# Fitting an antibody to a bacterial DUF2442 domain

An exposed protein surface poses a chemical problem: a binder must cover its greasy patches while replacing the water around neighbouring polar groups. On this bacterial DUF2442 domain-containing protein, the site mixed hydrophobic and charged side chains across strands, loops and a short helix.

Target sequence: MLKVKNVIANDDYTLFVELSDGRSGIFDVKPYLEKGVFTQLQDLSYFKQVKPFFCGIVWPNEQDLSADTLVHGLKQVKAA

Starting antibody Fv: VH: QVQLQQSGPELVKPGASVKISCKASGYDLTEHYTNWVKQRPGQGLEWIGRILPAYNYTNYSEKFKGKATLTADKSSSTAYMHLSSLTSVDSAVYFCARMQQDDGKATYLAYWGQGTSVTVSS VL: DILLTQSPAILSVSPGERVSLSCRASQSVEDYLHWYQQRTNGSPRPLIKYATQSISGIPSRFSGSGSGTDFTLNINSVESEDIADYFCQQNYDISYTFGAGTKLELK

The predicted pose of the binder on its target:
Amino acid sequence: MLKVKNVIANDDYTLFVELSDGRSGIFDVKPYLEKGVFTQLQDLSYFKQVKPFFCGIVWPNEQDLSADTLVHGLKQVKAA
Amino acid sequence: QVQLQQSGPELVKPGASVKISCKASGYDLTEHYTNWVKQRPGQGLEWIGRILPAYNYTNYSEKFKGKATLTADKSSSTAYMHLSSLTSVDSAVYFCARMQQDDGKATYLAYWGQGTSVTVSS
Amino acid sequence: DILLTQSPAILSVSPGERVSLSCRASQSVEDYLHWYQQRTNGSPRPLIKYATQSISGIPSRFSGSGSGTDFTLNINSVESEDIADYFCQQNYDISYTFGAGTKLELK
């Protein structure tokens, strides 16, 4: 099962994500910031509280994104 | 071809610090994880940590938090490990190593430097 | 941290013998386990990736088996050049770990 090994929130509302299979890259959260429960992420200090959880990521008030969602939008590190 | 060239041997006194370099050639250092590994004489390998410079992303083994600091300099294509407050247990050979990458997936430690011997004399 | 326990610590063999080296993980690492060889005064060299997969340029006498917590490196006919230390390493967790190694000696 694909899992999130680590996630780091950046000041530009992107996430650096490392997946269990060794893929790493940037996921852009900006498209989500106007949608329902995700509007709370517009507070940058709150946005930075993201953590890996289960097969995805979660914020303290239970906004979540699955590992599958992250993979679909992940812009990977430019590896050789 | 991928090569990692490490700095030469270090002989230092207890309490001193040392900075080991690992010069990368044949690839862009900033786009790859560089790992650091410790080996005491006749002992196994201990993973110290890794750095992915493009994102200033570092991870350390808990044992080496506060002991080791990893940095990289893109302009010189060199990764560095700084070891602080040296004692006799820090006497070891230290390796840098780059992971193999298949389809963007970082996998196993494919490329290794020649090692740098650090001796802390009492 | 995930502990990797290798056994035996030292293995003395004659050329041509088949040997098996054990690596056990303190929790499942799935197949994220890799094997390395290190000759005296040398740097580690990868032998087997993902527990069982071959690596180009490595002699076919080296093979790996296992998954989860129990892993084995096999050398089906030991040669004198195989005298070395052998280490397993996991990258399942963000904090990588190595086993303590098995030293292979000739009798």

Nothing was tested at the bench, and every structure and binding effect here was a model's prediction. Binder residues carry HC (heavy chain) or LC (light chain), numbered sequentially along each chain; unprefixed residues belong to the target.

At the start, HC L52, HC Y55 and HC Y57 gathered around F16, while HC R50 formed a salt bridge with E18. A script chose the mutations, and each design was built on the running best and compared with it.

## 1. HC Y33F/LC I94V

HC Y33, in CDR-H1, hydrogen-bonded to S24, and LC I94, in CDR-L3, lay against N6. In summary, HC Y33F/LC I94V was a predicted improvement and became the running best.

HC F33 now rested on F16, and LC V94 reached K5 as well as N6. HC K105 gained a salt bridge with D21, while HC Y57 exchanged its hydrogen bonds to N6 and E18 for one to N10. Phenylalanine may have suited the hydrophobic patch, but neither mutation could take sole credit.

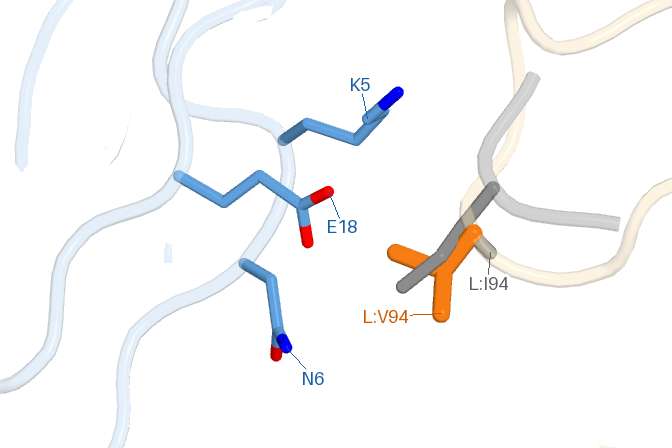
LC I94V is shown near K5, N6 and E18, with the old side chain gray, the new one orange and target residues blue. These views use one predicted model apiece and draw its polar contacts as dashes; the description keeps to bonds found in a majority of the models.

## 2. HC F33A

This mutation cut the ring touching F16 back to a methyl group. My read on HC F33A was a probable large loss in predicted affinity.

The model could not place the binder reliably. Removing so much bulk plausibly left a gap or deprived nearby loops of support.

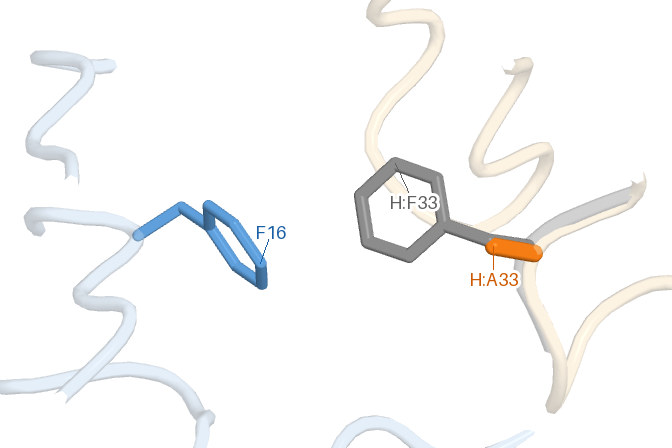
HC F33A is shown beside F16, laid onto the earlier design's pose.

## 3. LC Y32F/Y92W/V94F

LC Y32, in CDR-L1, covered S20 and D21 and hydrogen-bonded to the S20 backbone. In CDR-L3, LC Y92 hydrogen-bonded to K3, and LC V94 touched K5 and N6. LC Y32F/Y92W/V94F was predicted to weaken binding greatly.

No dependable pose emerged. Lost hydroxyls or crowding by larger rings could have been responsible.

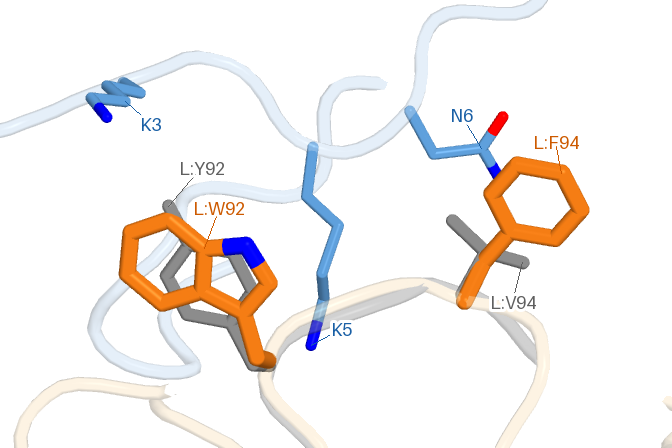
LC V94F and LC Y92W are shown with K3, K5 and N6, overlaid on the earlier design's pose.

## 4. HC D28V/Y57F/LC D93T

HC Y57, in CDR-H2, lay on I8 and F16 and hydrogen-bonded to N10. HC D28 only grazed A79, as LC D93 did K5. With HC D28V/Y57F/LC D93T, the binder was expected to bind much less tightly.

Its placement became uncertain. Losing the HC Y57 hydroxyl was a reasonable suspect, although either aspartate replacement might have disturbed a loop.

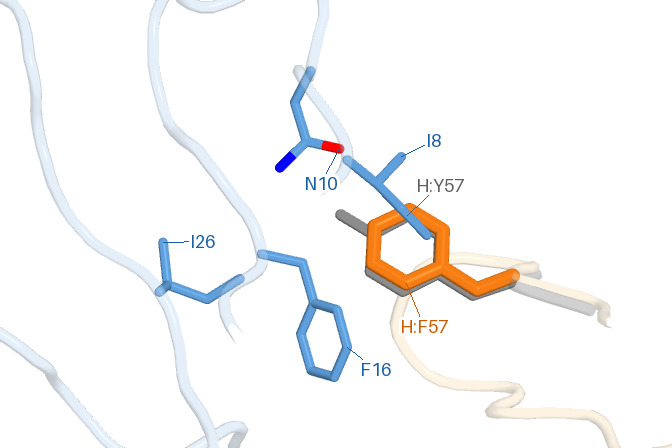
HC Y57F is shown among I8, N10, F16 and I26, superimposed on the earlier design's pose.

## 5. HC D28P/LC Y50P

HC D28, in CDR-H1, brushed A79, and LC Y50, in CDR-L2, brushed D21. The modelled interface after HC D28P/LC Y50P was plausibly far less stable.

No trustworthy arrangement was found, which such faint contacts hardly explained. Proline restricts the backbone and removes its amide hydrogen, so either loop may have been distorted.

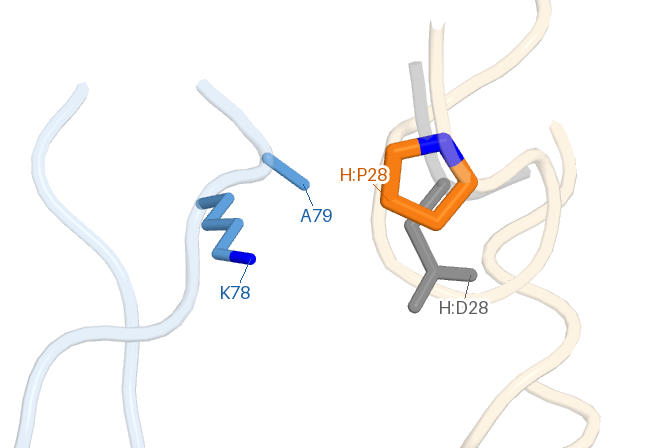
HC D28P is shown near K78 and A79.

## 6. LC Y32W

LC Y32 held its ring against S20 and D21 and its hydrogen bond to the S20 backbone. A note on LC Y32W: predicted binding went down sharply.

The complex had no convincing pose. Because this mutation came alone, it showed that aromatic character was insufficient here; tyrosine's size and hydroxyl placement probably mattered.

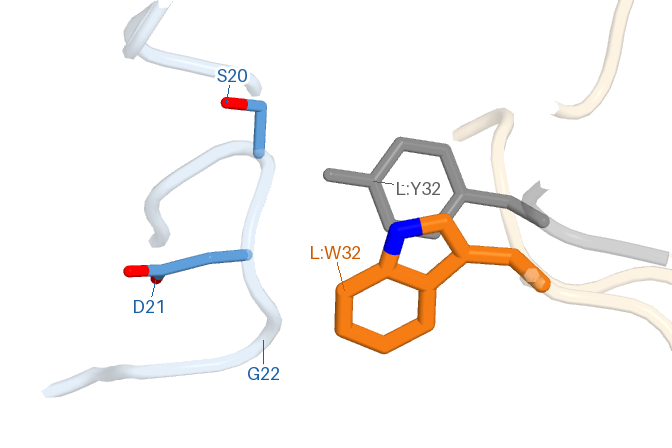
LC Y32W is shown beside S20, D21 and G22.

## 7. HC F33T

Threonine, small and polar, replaced the ring lying on F16. In summary, HC F33T was a predicted setback.

HC T33 kept no lasting contact, and the binder shifted. The bonds from HC E31 to the A79 backbone, HC Y57 to N10 and HC K105 to D21 disappeared. Together with alanine, this suggested that the position needed a large ring to seat the binder.

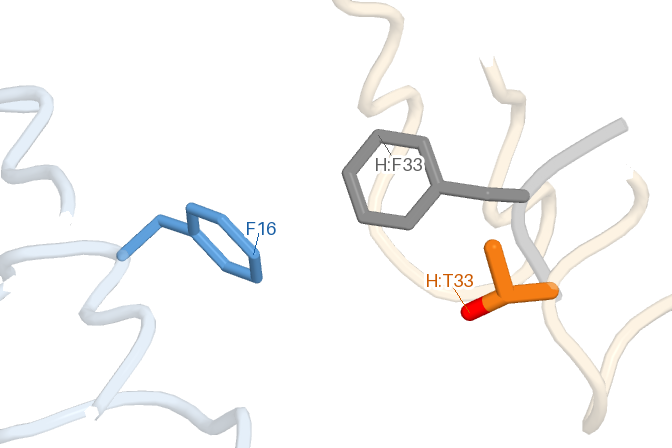
HC F33T is shown next to F16.

## 8. LC D93G

LC D93, in CDR-L3, made only glancing contact with K5. I read LC D93G as a probable gain in predicted affinity, and it became the running best.

LC G93 still only skimmed K5, but the heavy chain resettled. HC Y55 touched F16, and HC Y57 recovered its hydrogen bonds to N6 and E18 while releasing N10. HC F33 left F16, and HC E31 lost its bond to A79. Glycine's flexibility may have eased the overall fit.

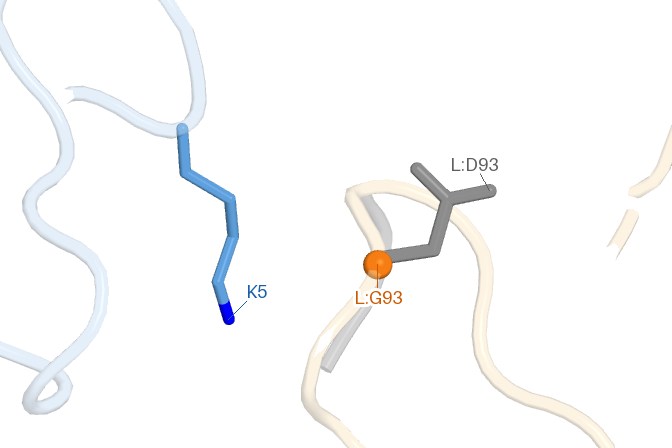
LC D93G is shown near K5.

## 9. LC Y50R/N91T/S95T

LC N91, in CDR-L3, hydrogen-bonded through its backbone to K5, while LC Y50 and LC S95 had no persistent target contact. LC Y50R/N91T/S95T was predicted to improve binding and became the running best.

LC T91 kept the backbone bond, and the other new residues stayed clear of the target. HC Y57 added packing against E18, while HC K105 lost its salt bridge with D21. These contacts did not clearly explain the gain or single out a mutation.

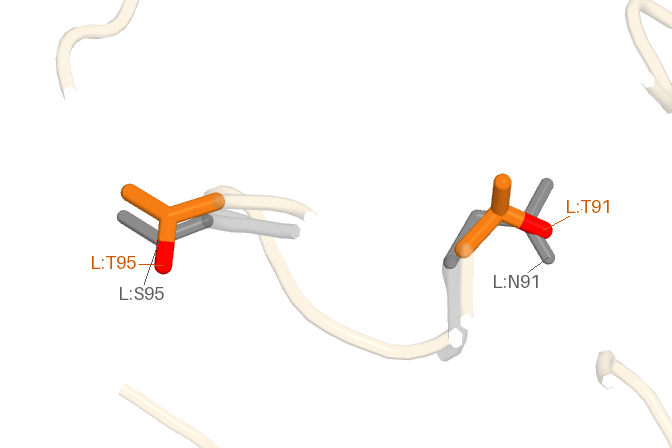
LC N91T and LC S95T are shown, with no target residue close enough to draw.

## 10. LC Y92F

This mutation removed the hydroxyl from LC Y92, which hydrogen-bonded to K3. With LC Y92F, the binder was expected to bind about as tightly, and the running best was unchanged.

LC F92 lost that bond and merely brushed K5. A hydrogen bond to an exposed lysine competes with water, so it may have been worth little.

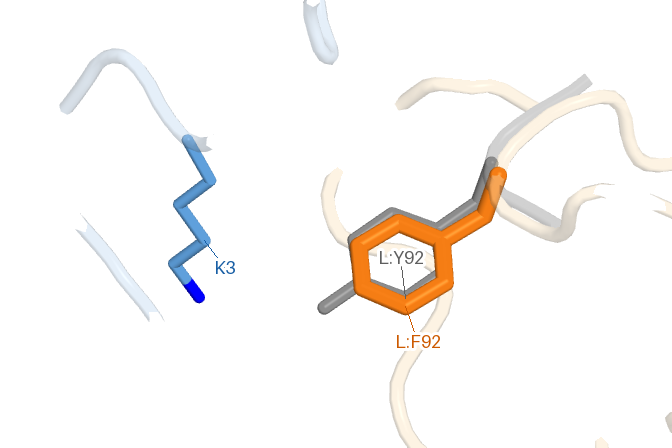
LC Y92F is shown near K3.

## 11. HC Y57H/LC Y92R

HC Y57 packed against N6, I8, F16 and E18, hydrogen-bonding to N6 and E18; LC Y92 bonded to K3. After HC Y57H/LC Y92R, the predicted interface was plausibly much less stable.

The model settled on no reliable pose. Histidine may have been too short to serve both the hydrophobic and polar partners, and arginine may have been repelled by K3 and K5.

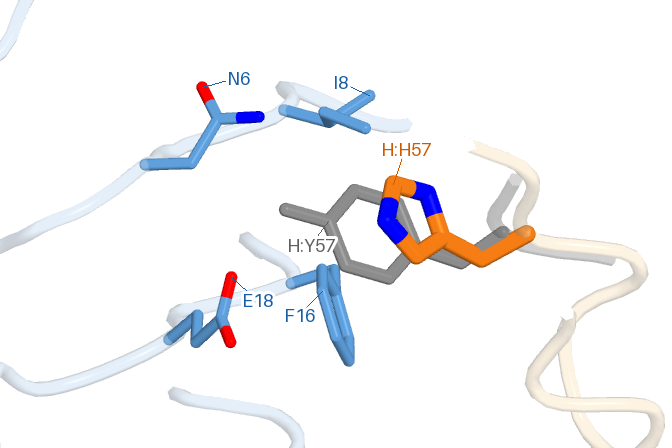
HC Y57H is shown with N6, I8, F16 and E18, laid over the earlier design's pose.

## 12. HC L52I/N59H/A106N

In CDR-H2, HC L52 rested on F16 and HC N59 grazed N6. HC A106, in CDR-H3, made a backbone-to-backbone hydrogen bond with G22. Of note, predicted binding fell steeply with HC L52I/N59H/A106N.

HC N106 kept that bond and added hydrogen bonding and packing with G22, and HC H59 still grazed N6. However, HC I52 scarcely reached F16, and HC E31 left V77. Poorer hydrophobic packing may have outweighed the added contacts.

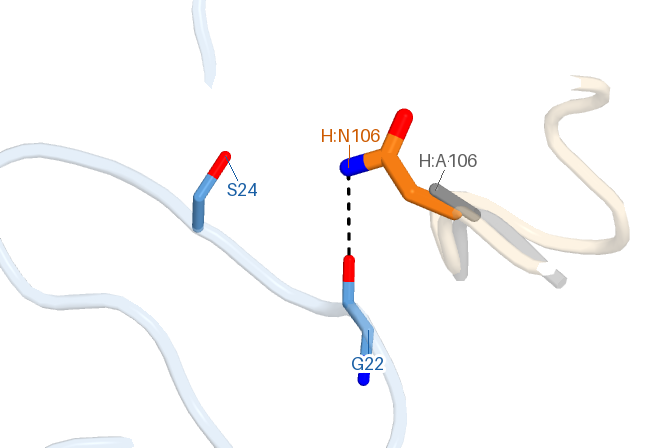
HC A106N is shown beside G22 and S24.

## 13. HC K105G/LC Y32H

HC K105, in CDR-H3, lay along D21 and R23, close to the latter's like charge. LC Y32 gripped S20 and D21. In sum, HC K105G/LC Y32H was a large predicted setback.

The binder's position became unreliable. Any relief of repulsion was probably outweighed by changing both side chains that covered this target loop.

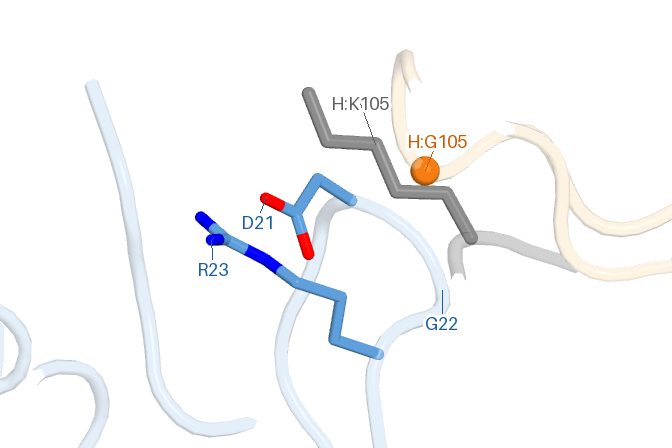
HC K105G is shown with D21, G22 and R23.

## 14. HC K105G/A106Q/LC Y32K

HC K105 covered D21 and R23, HC A106 bonded to the G22 backbone, and LC Y32 held S20 and D21. My reading of HC K105G/A106Q/LC Y32K was a probable major loss in computed affinity.

HC Q106 preserved the backbone bond, but HC G105 and LC K32 only skimmed the loop, with no salt bridge to D21. HC E31 gained contact with A79, while hydrogen bonds to Q76 and K3 vanished. Covering the loop seemed to matter more than offering an opposite charge.

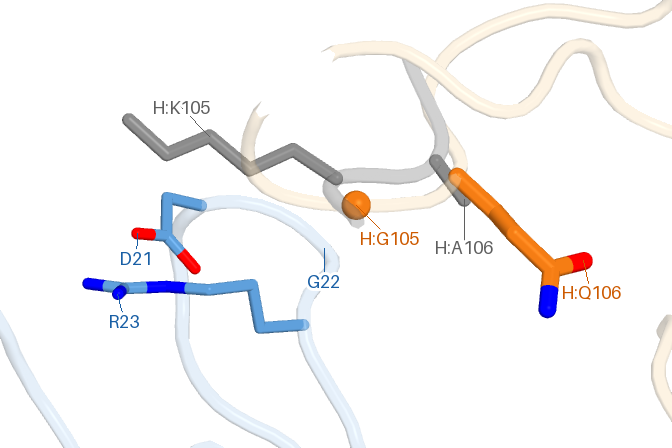
HC K105G and HC A106Q are shown against D21, G22 and R23.

## 15. HC R50P/LC Y32Q

HC R50, in CDR-H2, paired with E18 despite sitting near the positive K5, and LC Y32 held S20 and D21. HC R50P/LC Y32Q was predicted to weaken binding severely.

HC P50 made no sustained contact, and LC Q32 just brushed S20. HC K105 regained its salt bridge with D21, but HC E31 left V77 and K78. Losing the E18 pairing, losing the tyrosine or introducing proline could each have contributed.

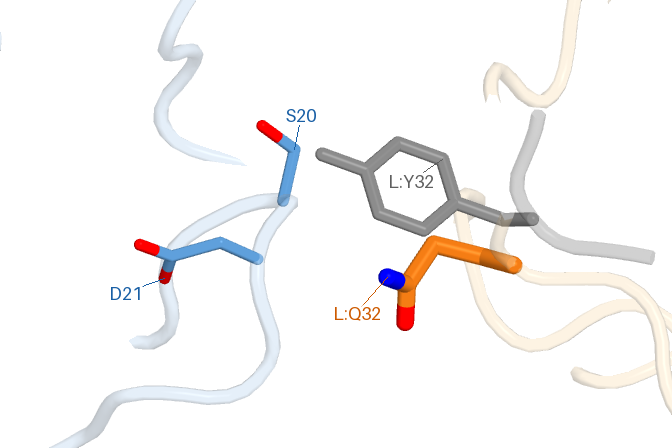
LC Y32Q is shown near S20 and D21.

## What the target wanted

The overall best was design 9, carrying HC Y33F and LC Y50R/N91T/D93G/I94V/S95T. Its interface was confidently modelled, and its predicted binding was far better than at the start.

Final sequence: VH: QVQLQQSGPELVKPGASVKISCKASGYDLTEHFTNWVKQRPGQGLEWIGRILPAYNYTNYSEKFKGKATLTADKSSSTAYMHLSSLTSVDSAVYFCARMQQDDGKATYLAYWGQGTSVTVSS VL: DILLTQSPAILSVSPGERVSLSCRASQSVEDYLHWYQQRTNGSPRPLIKRATQSISGIPSRFSGSGSGTDFTLNINSVESEDIADYFCQQTYGVTYTFGAGTKLELK

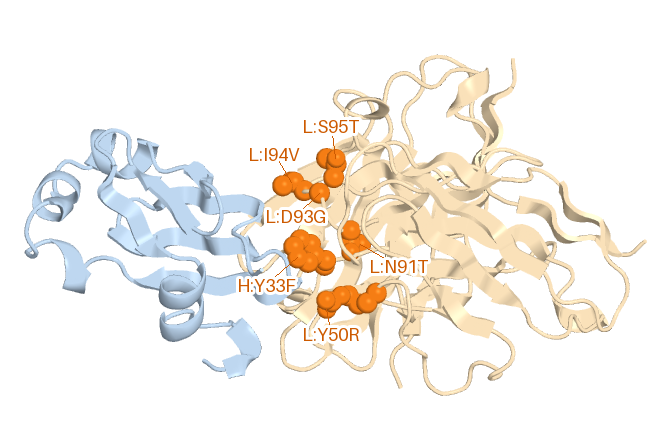
The final complex is shown with the target pale blue, the binder pale orange and side chains that differ from the start as orange spheres.

The predictions favored hydrophobic cover for F16, I8, I26 and V77, supplied by HC L52, HC Y55 and HC Y57, with HC Y57 also hydrogen-bonding to N6 and E18. HC R50 provided a positive partner for E18. The loop from S20 to R23 was best served by tyrosine at LC 32, the long side chain of HC K105 and the backbone of HC A106. Support for keeping HC R50, HC L52, HC Y57 and HC K105 came from combined mutations, so their individual importance remained uncertain.

The predictions also favored a ring at HC 33, even without lasting target contact, and glycine at LC 93, while the hydroxyl of LC Y92 appeared dispensable. They argued against shrinking HC F33, replacing LC Y32 or introducing prolines at the positions tried.